The target was a VgrG/Pvc8-family contractile injection system protein from Delftia acidovorans, and the sequence used may represent one domain of it. The site lay mainly on its β-strands, with a few residues from adjoining loops, and mixed charged and hydrophobic side chains.

Target sequence: MTRRVTIHTPLGEQLHFRELRGQENISQLFSLDVEMLSESESIDPKALLGKNPTIEIETQGGGRRFIDGIVTRFGMQGQDHRHYAYKARLSPW

Starting sequence of the 92-residue minibinder: NRRFRRLVRRFDRFIRRVFRRYGINAPRILRRVIRAVRRVLYRAQRRGLRHHLNLQIIRRVLADGEEFIDVFLRHRDLGPLLHIHANLNHDQ

Folding the sequences together gives this model.
């Protein structure tokens, strides 16, 4: 059984989780970036900016972890075949 | 030597804080990272290179639930001194 990672946003099934990337340098601010795929090339950033999506990660043993934050940046990053890649930056609490 | 011990403790605390921030439950990987970073820091001190070091930690969670951590220790002038890549699903 493969664990699943899901992102819950106001756009529902229009955005599919692809990758979560957290980056921290010892003397700099923490950043959290979510990459998502969509069949739509025309997602309006206003649909996600300022919203509070939740990333659900199924763990070994059947538990779940949740990561959320406020979207401070959102935009298209590129195209991968017939999918469009979008990136959101989250400000966690 | 006292200043160097402070640097080592600062790097140790940073690594532990990052694992705590991400909720990483991988104590064997944590220990491996701390030991490896310490070893490189001590080597760098003996070579007079303890300044201009940066430690970066990158965590990735993929759609299939695989989770990875990459730890980079770099010197401004010499480039990468350490890169640890580990799969957090297999704490070894």
């Amino acid at each position: 059984m493969t664990r699943r990672v899901t992102i819950h946003t106001p756009l529902g099934e229009q955005l599919h989780f692809r990758e979560l990337r957290g980056q921290e340098n010892i003397s700099q601010l923490f950043s959290l970036d979510v990459e998502m795929l969509s069949e739509s090339e025309s997602i309006d950033p206003k649909a996600l900016l300022g919203k509070n999506p939740t990333i659900e990660i199924e763990t070994q043993g059947g538990g779940r972890r949740f990561i959320d934050g406020i979207v401070t940046r959102f935009g298209m990053q590129g195209q991968d075949h017939r999918h469009y890649a979008y990136k959101a930056r989250l400000s966690p609490w | 030597n006292r200043r160097f011990r402070r640097l080592v403790r600062r790097f140790d605390r940073f690594i532990r804080r990052v694992f705590r921030r991400y909720g990483i439950n991988a104590p064997r990987i944590l220990r491996r990272v701390i030991r490896a970073v310490r070893r490189v820091l001590y080597r760098a001190q003996r070579r007079g290179l303890r300044h201009h070091l940066n430690l970066q930690i990158i965590r990735r969670v993929l759609a299939d639930g695989e989770e990875f951590i990459d730890v980079f220790l770099r010197h401004r002038d010499l480039g990468p001194l350490l890169h640890i890549h580990a799969n957090l699903n297999h704490d070894q």

All structures and binding effects described here came from computation rather than experiment.

In the starting model, the binder's first strand paired with a target strand, with binder L55, I57, R59 and V61 making backbone hydrogen bonds to target I26, E24, G22 and L20, respectively. The binder's first helix lay alongside, covering target E24, I26 and F30. Each mutant was made from, and compared with, the current lead, meaning the best design up to that point.

The first mutant carried R59V, in the binder's first strand. Besides pairing with target G22 through its backbone, the arginine had held a positive charge near target R65. The result was a large predicted gain, and this mutant became the current lead. Valine kept the backbone pairing, while binder Y22 gained packing against target L32 and the backbone of binder G23 gained a hydrogen bond to target R65. Relief of charge repulsion was the likely cause, perhaps helped by valine's preference for β-strands.

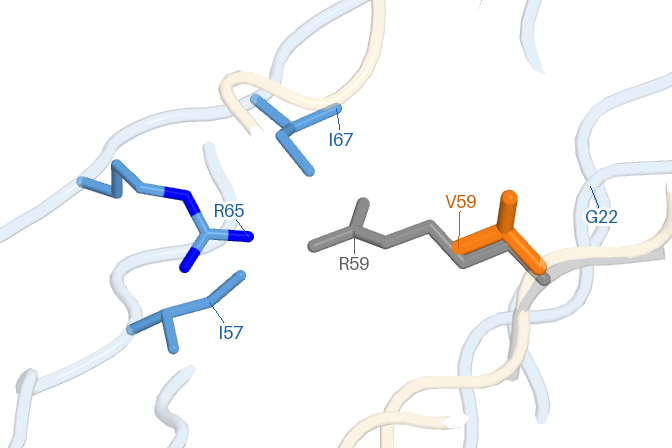
R59V is shown with target G22, I57, R65 and I67, with the old side chain in gray, the new one in orange and target residues in blue. Each close-up shows one of several predicted models, with close polar atoms joined by dashes; only those that persist from model to model count as bonds in the text.

Y22I altered a residue of the first helix that had rested against target G22 and L32 and hydrogen-bonded through its backbone to target R65. Predicted affinity fell, and tyrosine was retained. Isoleucine kept the hydrogen bond but packed against target F30 instead. Elsewhere, binder R60 came near the like-charged target R21, and the backbone of binder N89 bonded to target Q60. The shorter, branched side chain probably could not cover the surface reached by the aromatic ring.

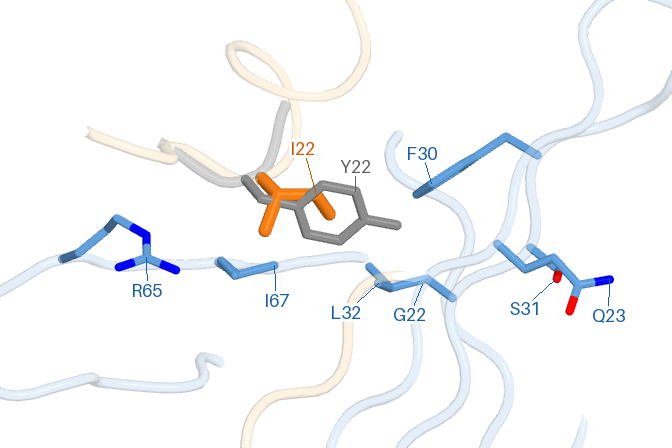
Y22I is shown among target residues including G22, F30, L32 and R65.

In the loop after the first strand, A63G replaced an alanine that had packed against target R18 and made backbone hydrogen bonds with target R4, V5 and R18. The substitution was predicted to be tolerated, without benefit, and was not carried forward. Glycine kept only the backbone bond to R18, suggesting that the other contacts of this loop residue contributed little.

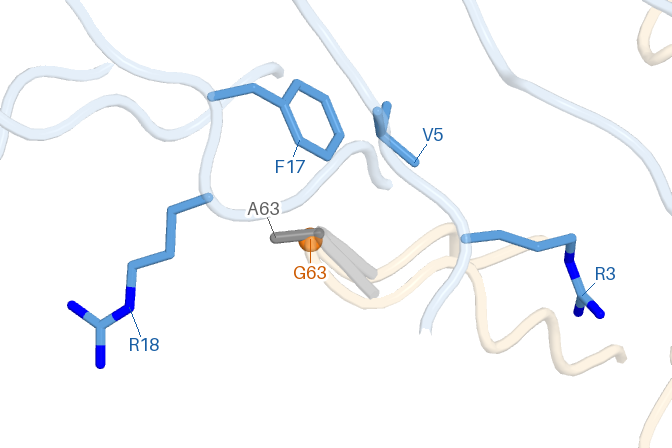
A63G is shown with target R3, V5, F17 and R18.

R21E reversed a charge on the binder's first helix, where arginine had formed a salt bridge with target E24 and lain against target F30. Predicted affinity was essentially unchanged, so the current lead stood. Glutamate lost both interactions and put a negative charge beside E24. The contacts did not explain the absence of a penalty.

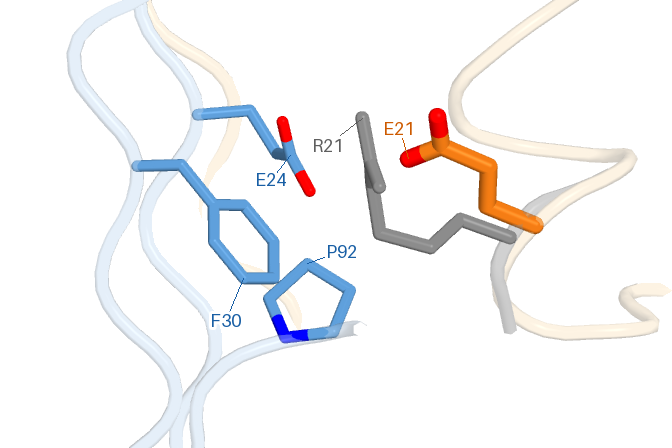
Binder substitution R21E is shown with target E24, F30 and P92.

G65N added a side chain in the binder's second strand, where glycine had only grazed target R4 and V5. The mutant performed on a par with the current lead in silico and was set aside. Asparagine packed against target R3 and V5 and hydrogen-bonded to the backbone of target E58. These contacts may have been too peripheral to matter, or offset by the cost of removing water from the amide.

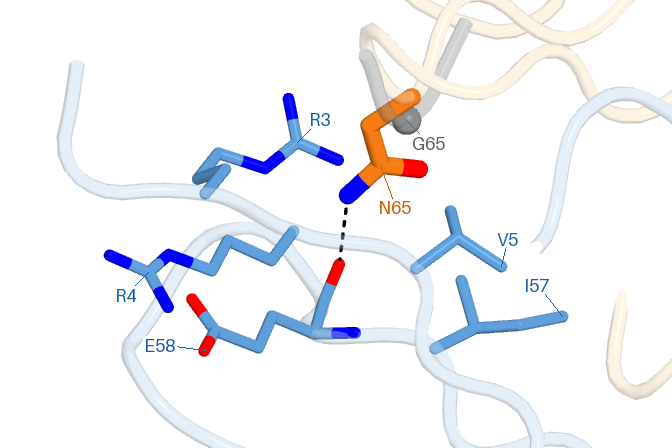
G65N is shown with target R3, R4, V5, I57 and E58.

G23S lay in the loop following the first helix, where the glycine backbone had hydrogen-bonded to target R65. Neither a gain nor a loss was predicted, and glycine stayed. Serine preserved the bond and added packing against R65, apparently too small an addition to make a difference.

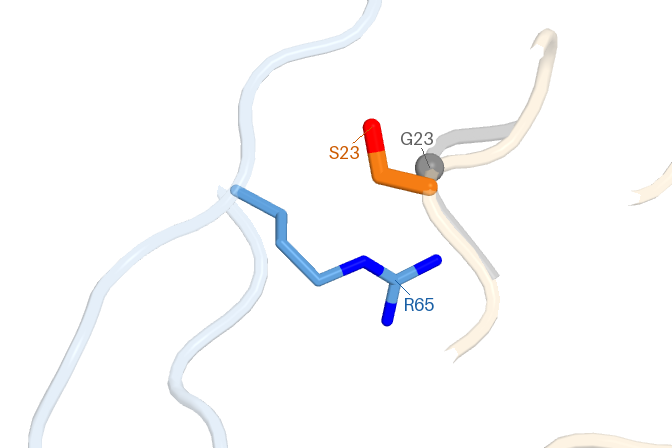
G23S is shown beside target R65.

G65Q placed a longer amide at the second-strand glycine that had been in marginal contact with target R4 and V5. It was predicted to be neutral and was not adopted. Glutamine merely brushed target R3. Together with the asparagine mutant, this suggested that the interface depended little on binder position 65.

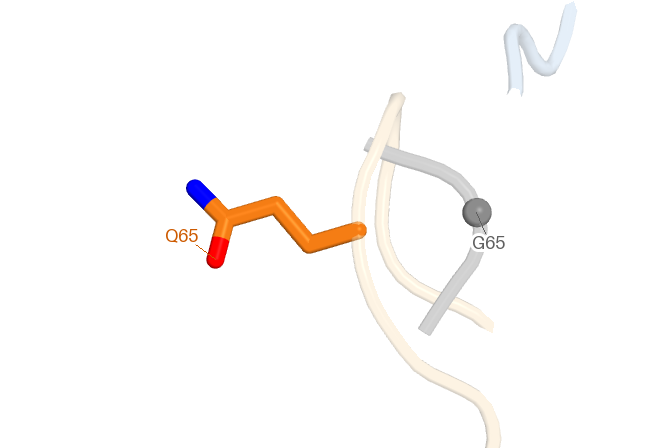
G65Q is shown with the old binder superimposed on the new pose, and with no target residue near enough to be drawn.

In the first strand, L55M exchanged a leucine that had engaged target I26 through both backbone hydrogen bonding and packing. Predicted affinity held steady, and leucine remained. Methionine reproduced both interactions, as might be expected of a hydrophobic side chain of similar size.

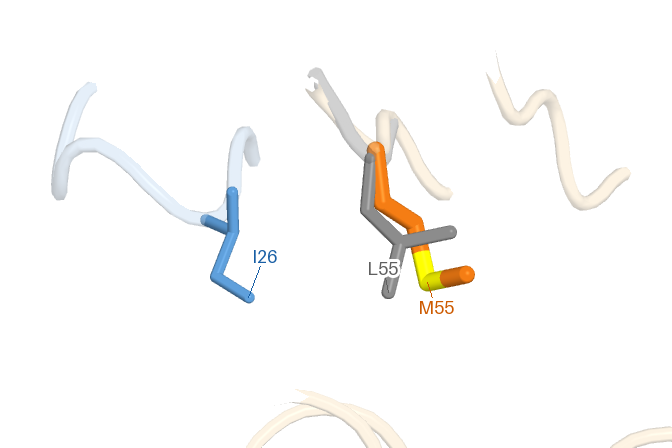
L55M is shown beside target I26.

D64N removed a negative charge from a binder loop residue that had lain at the fringe of target T2 and R4. The mutant roughly matched the current lead in silico and did not replace it. Asparagine made only glancing contact with target R3, and binder A63 lost its backbone bond to target V5. As with A63G, that bond appeared dispensable.

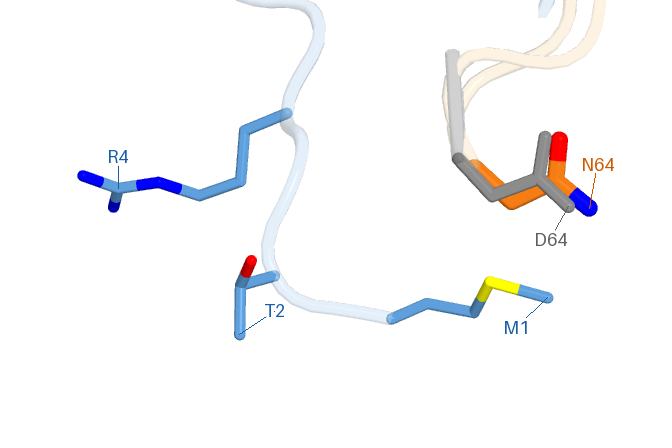
D64N is shown with target M1, T2 and R4.

L62I changed the branching of a first-strand residue that had packed against target E19. No appreciable change in binding was predicted, and the substitution was not kept. Isoleucine lay against E19 as well, so the exchange presumably left the chemistry much as it was, with a hydrocarbon beside an acidic side chain.

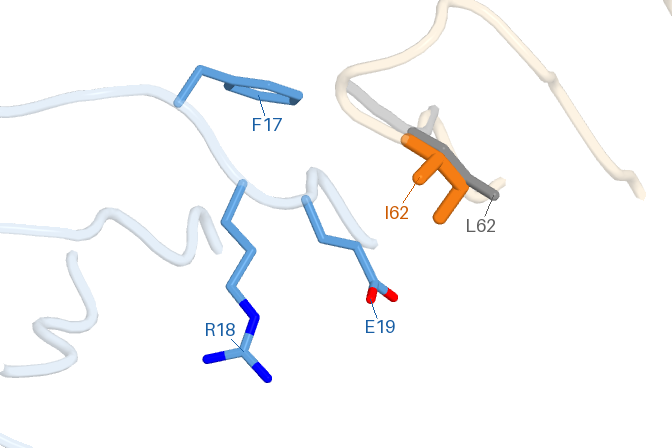
L62I is shown with target F17, R18 and E19.

R60L replaced the first-strand arginine that had formed a salt bridge with target E19. This was predicted to be tolerated but no better, leaving the current lead in place. Leucine packed against E19 instead. Either the packing compensated for the lost ion pair, or that pair had contributed little.

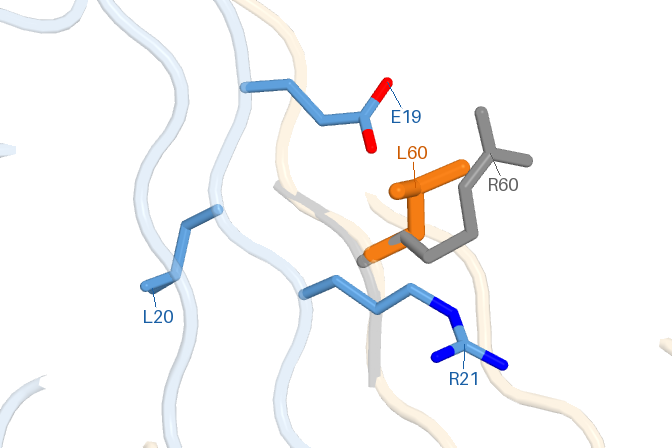
R60L is shown with target E19, L20 and R21.

V61T introduced a hydroxyl group into the first strand, where valine had paired with the backbone of target L20 and nestled among target V5, L20 and I57. The substitution was predicted to weaken binding and was discarded. Threonine retained the backbone pairing but packed only against target I57, and binder G23 lost its hydrogen bond to target R65. Because threonine resembles valine in shape, the likely problem was a polar group in a hydrophobic patch.

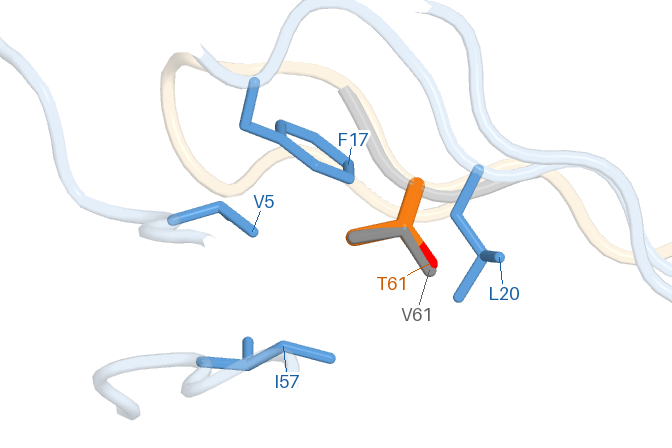
V61T is shown with target V5, F17, L20 and I57.

On the first helix, V18H replaced a valine that had rested against target E24. The mutant underperformed in silico, so valine was kept. Histidine formed a hydrogen bond to E24 in place of the packing contact. That bond probably did not repay the cost of fitting a larger, polar ring between the helix and the target strand.

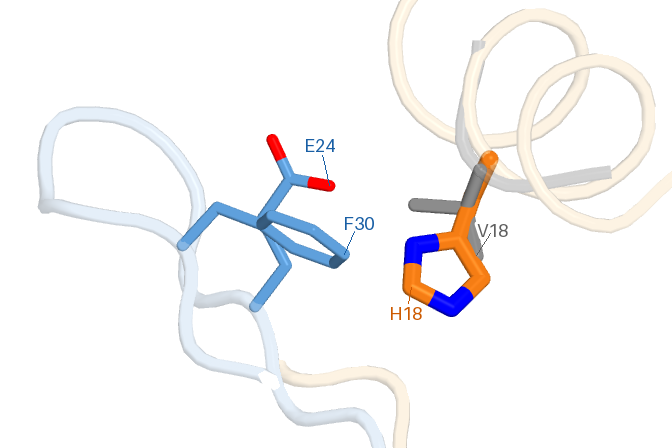
V18H is shown with target E24 and F30.

V61I enlarged the valine that had contacted target V5, L20 and I57 from the first strand. Predicted affinity rose, and the resulting R59V+V61I design became the current lead. Isoleucine kept the backbone bond to target L20 and packed against target L20 and I57, though no longer against V5. As it gained no new partners, the benefit may have come from filling the hydrophobic patch more fully. This reading also fitted the predicted loss with the smaller, polar threonine.

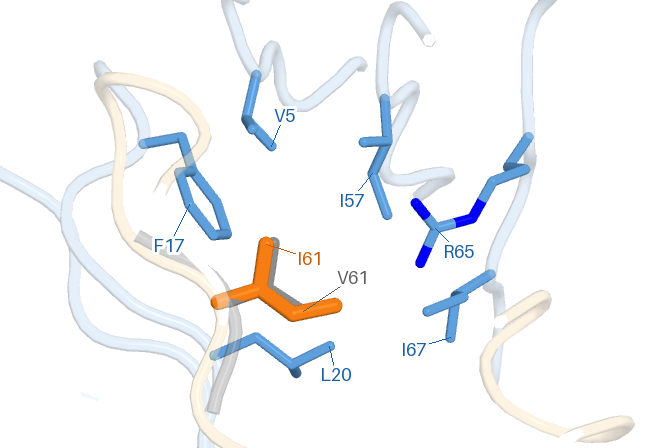
V61I is shown with target V5, F17, L20, I57, R65 and I67.

L62K put a positive charge on the first strand, in place of the leucine that had lain against target E19. This mutant outperformed the current lead by a wide margin in silico and succeeded it. Lysine also packed against E19, although no salt bridge was modelled. Elsewhere, binder R20 gained packing and a backbone hydrogen bond with target R65, despite their like charges. Binder Y22 and G23 lost their bonds to that arginine, and binder Q56 lost its packing against target Q23. Since isoleucine at position 62 had been neutral, charge complementarity with E19 was a plausible reason, but its contribution could not be separated from that of the rearrangement.

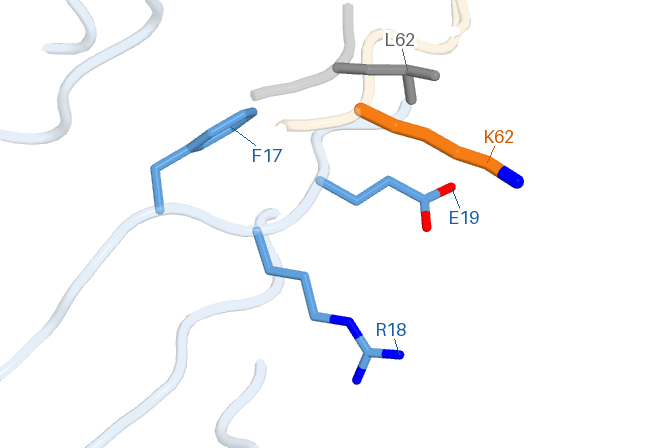
L62K is shown with target F17, R18 and E19.

L55N placed a polar side chain where the first-strand leucine had packed against target I26 and paired with its backbone. Predicted affinity stayed about level, and the substitution was not taken up. Asparagine maintained both interactions. Binder N54 gained a hydrogen bond to target N25 and binder I58 gained packing against target Q23, while binder R20 no longer packed against target R65. The tolerance of both methionine and asparagine suggested that backbone pairing mattered more here than side-chain identity.

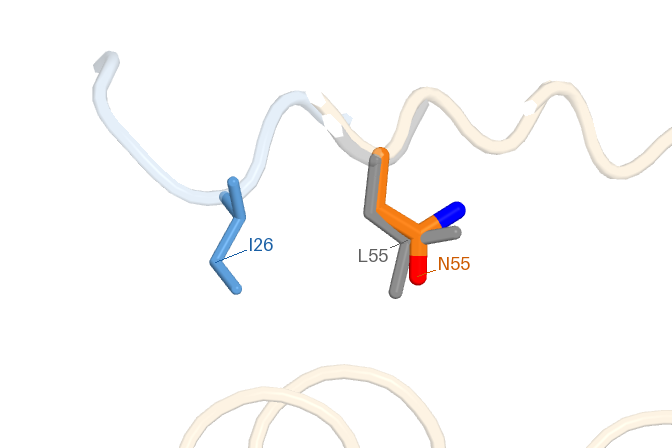
L55N is shown beside target I26.

The best design overall was R59V+V61I+L62K, which far outperformed the starting binder in silico and had a confidently predicted interface.

Final binder sequence: NRRFRRLVRRFDRFIRRVFRRYGINAPRILRRVIRAVRRVLYRAQRRGLRHHLNLQIIVRIKADGEEFIDVFLRHRDLGPLLHIHANLNHDQ

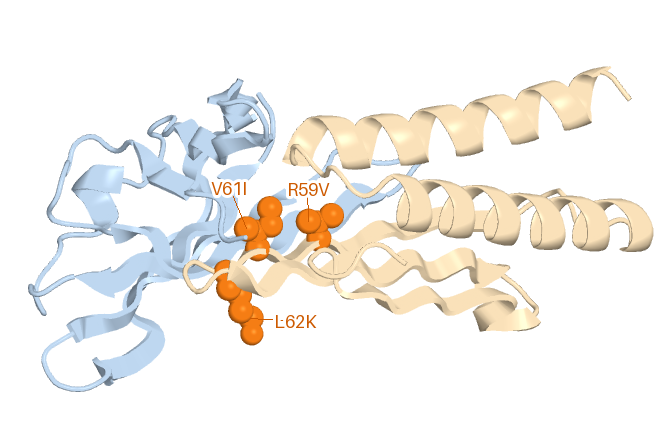
The whole final complex is shown with the target in pale blue, the binder in pale orange and the side chains of R59V+V61I+L62K as orange spheres.

Overall, the predictions favored a binder that extended the target's β-sheet, with backbone hydrogen bonds from binder positions 55, 57, 59, 61 and 63 to target I26, E24, G22, L20 and R18. Along this stretch, they favored an uncharged, strand-forming valine at 59 near target R65, a hydrophobic isoleucine at 61 against target L20, and a positively charged lysine at 62 beside target E19. On the binder's helix, they preferred a compact nonpolar residue at 18 against target E24 and a large aromatic one at 22, where tyrosine in the final model reached target L20, G22, E24, L32 and I67. Binder R10, F11 and F14 covered target I26 but were never varied.

The features to avoid, by the same predictions, were a positive charge at binder position 59, a polar group at 61, a bulky polar ring at 18 and a shorter, branched replacement for the tyrosine at 22. Binder positions 21, 23, 55, 60, 63, 64 and 65 were indifferent to the substitutions tried, even when salt bridges or hydrogen bonds came and went. Predicted binding thus appeared to depend less on adding contacts than on matching charge and hydrophobicity at a few positions on and beside the paired strand.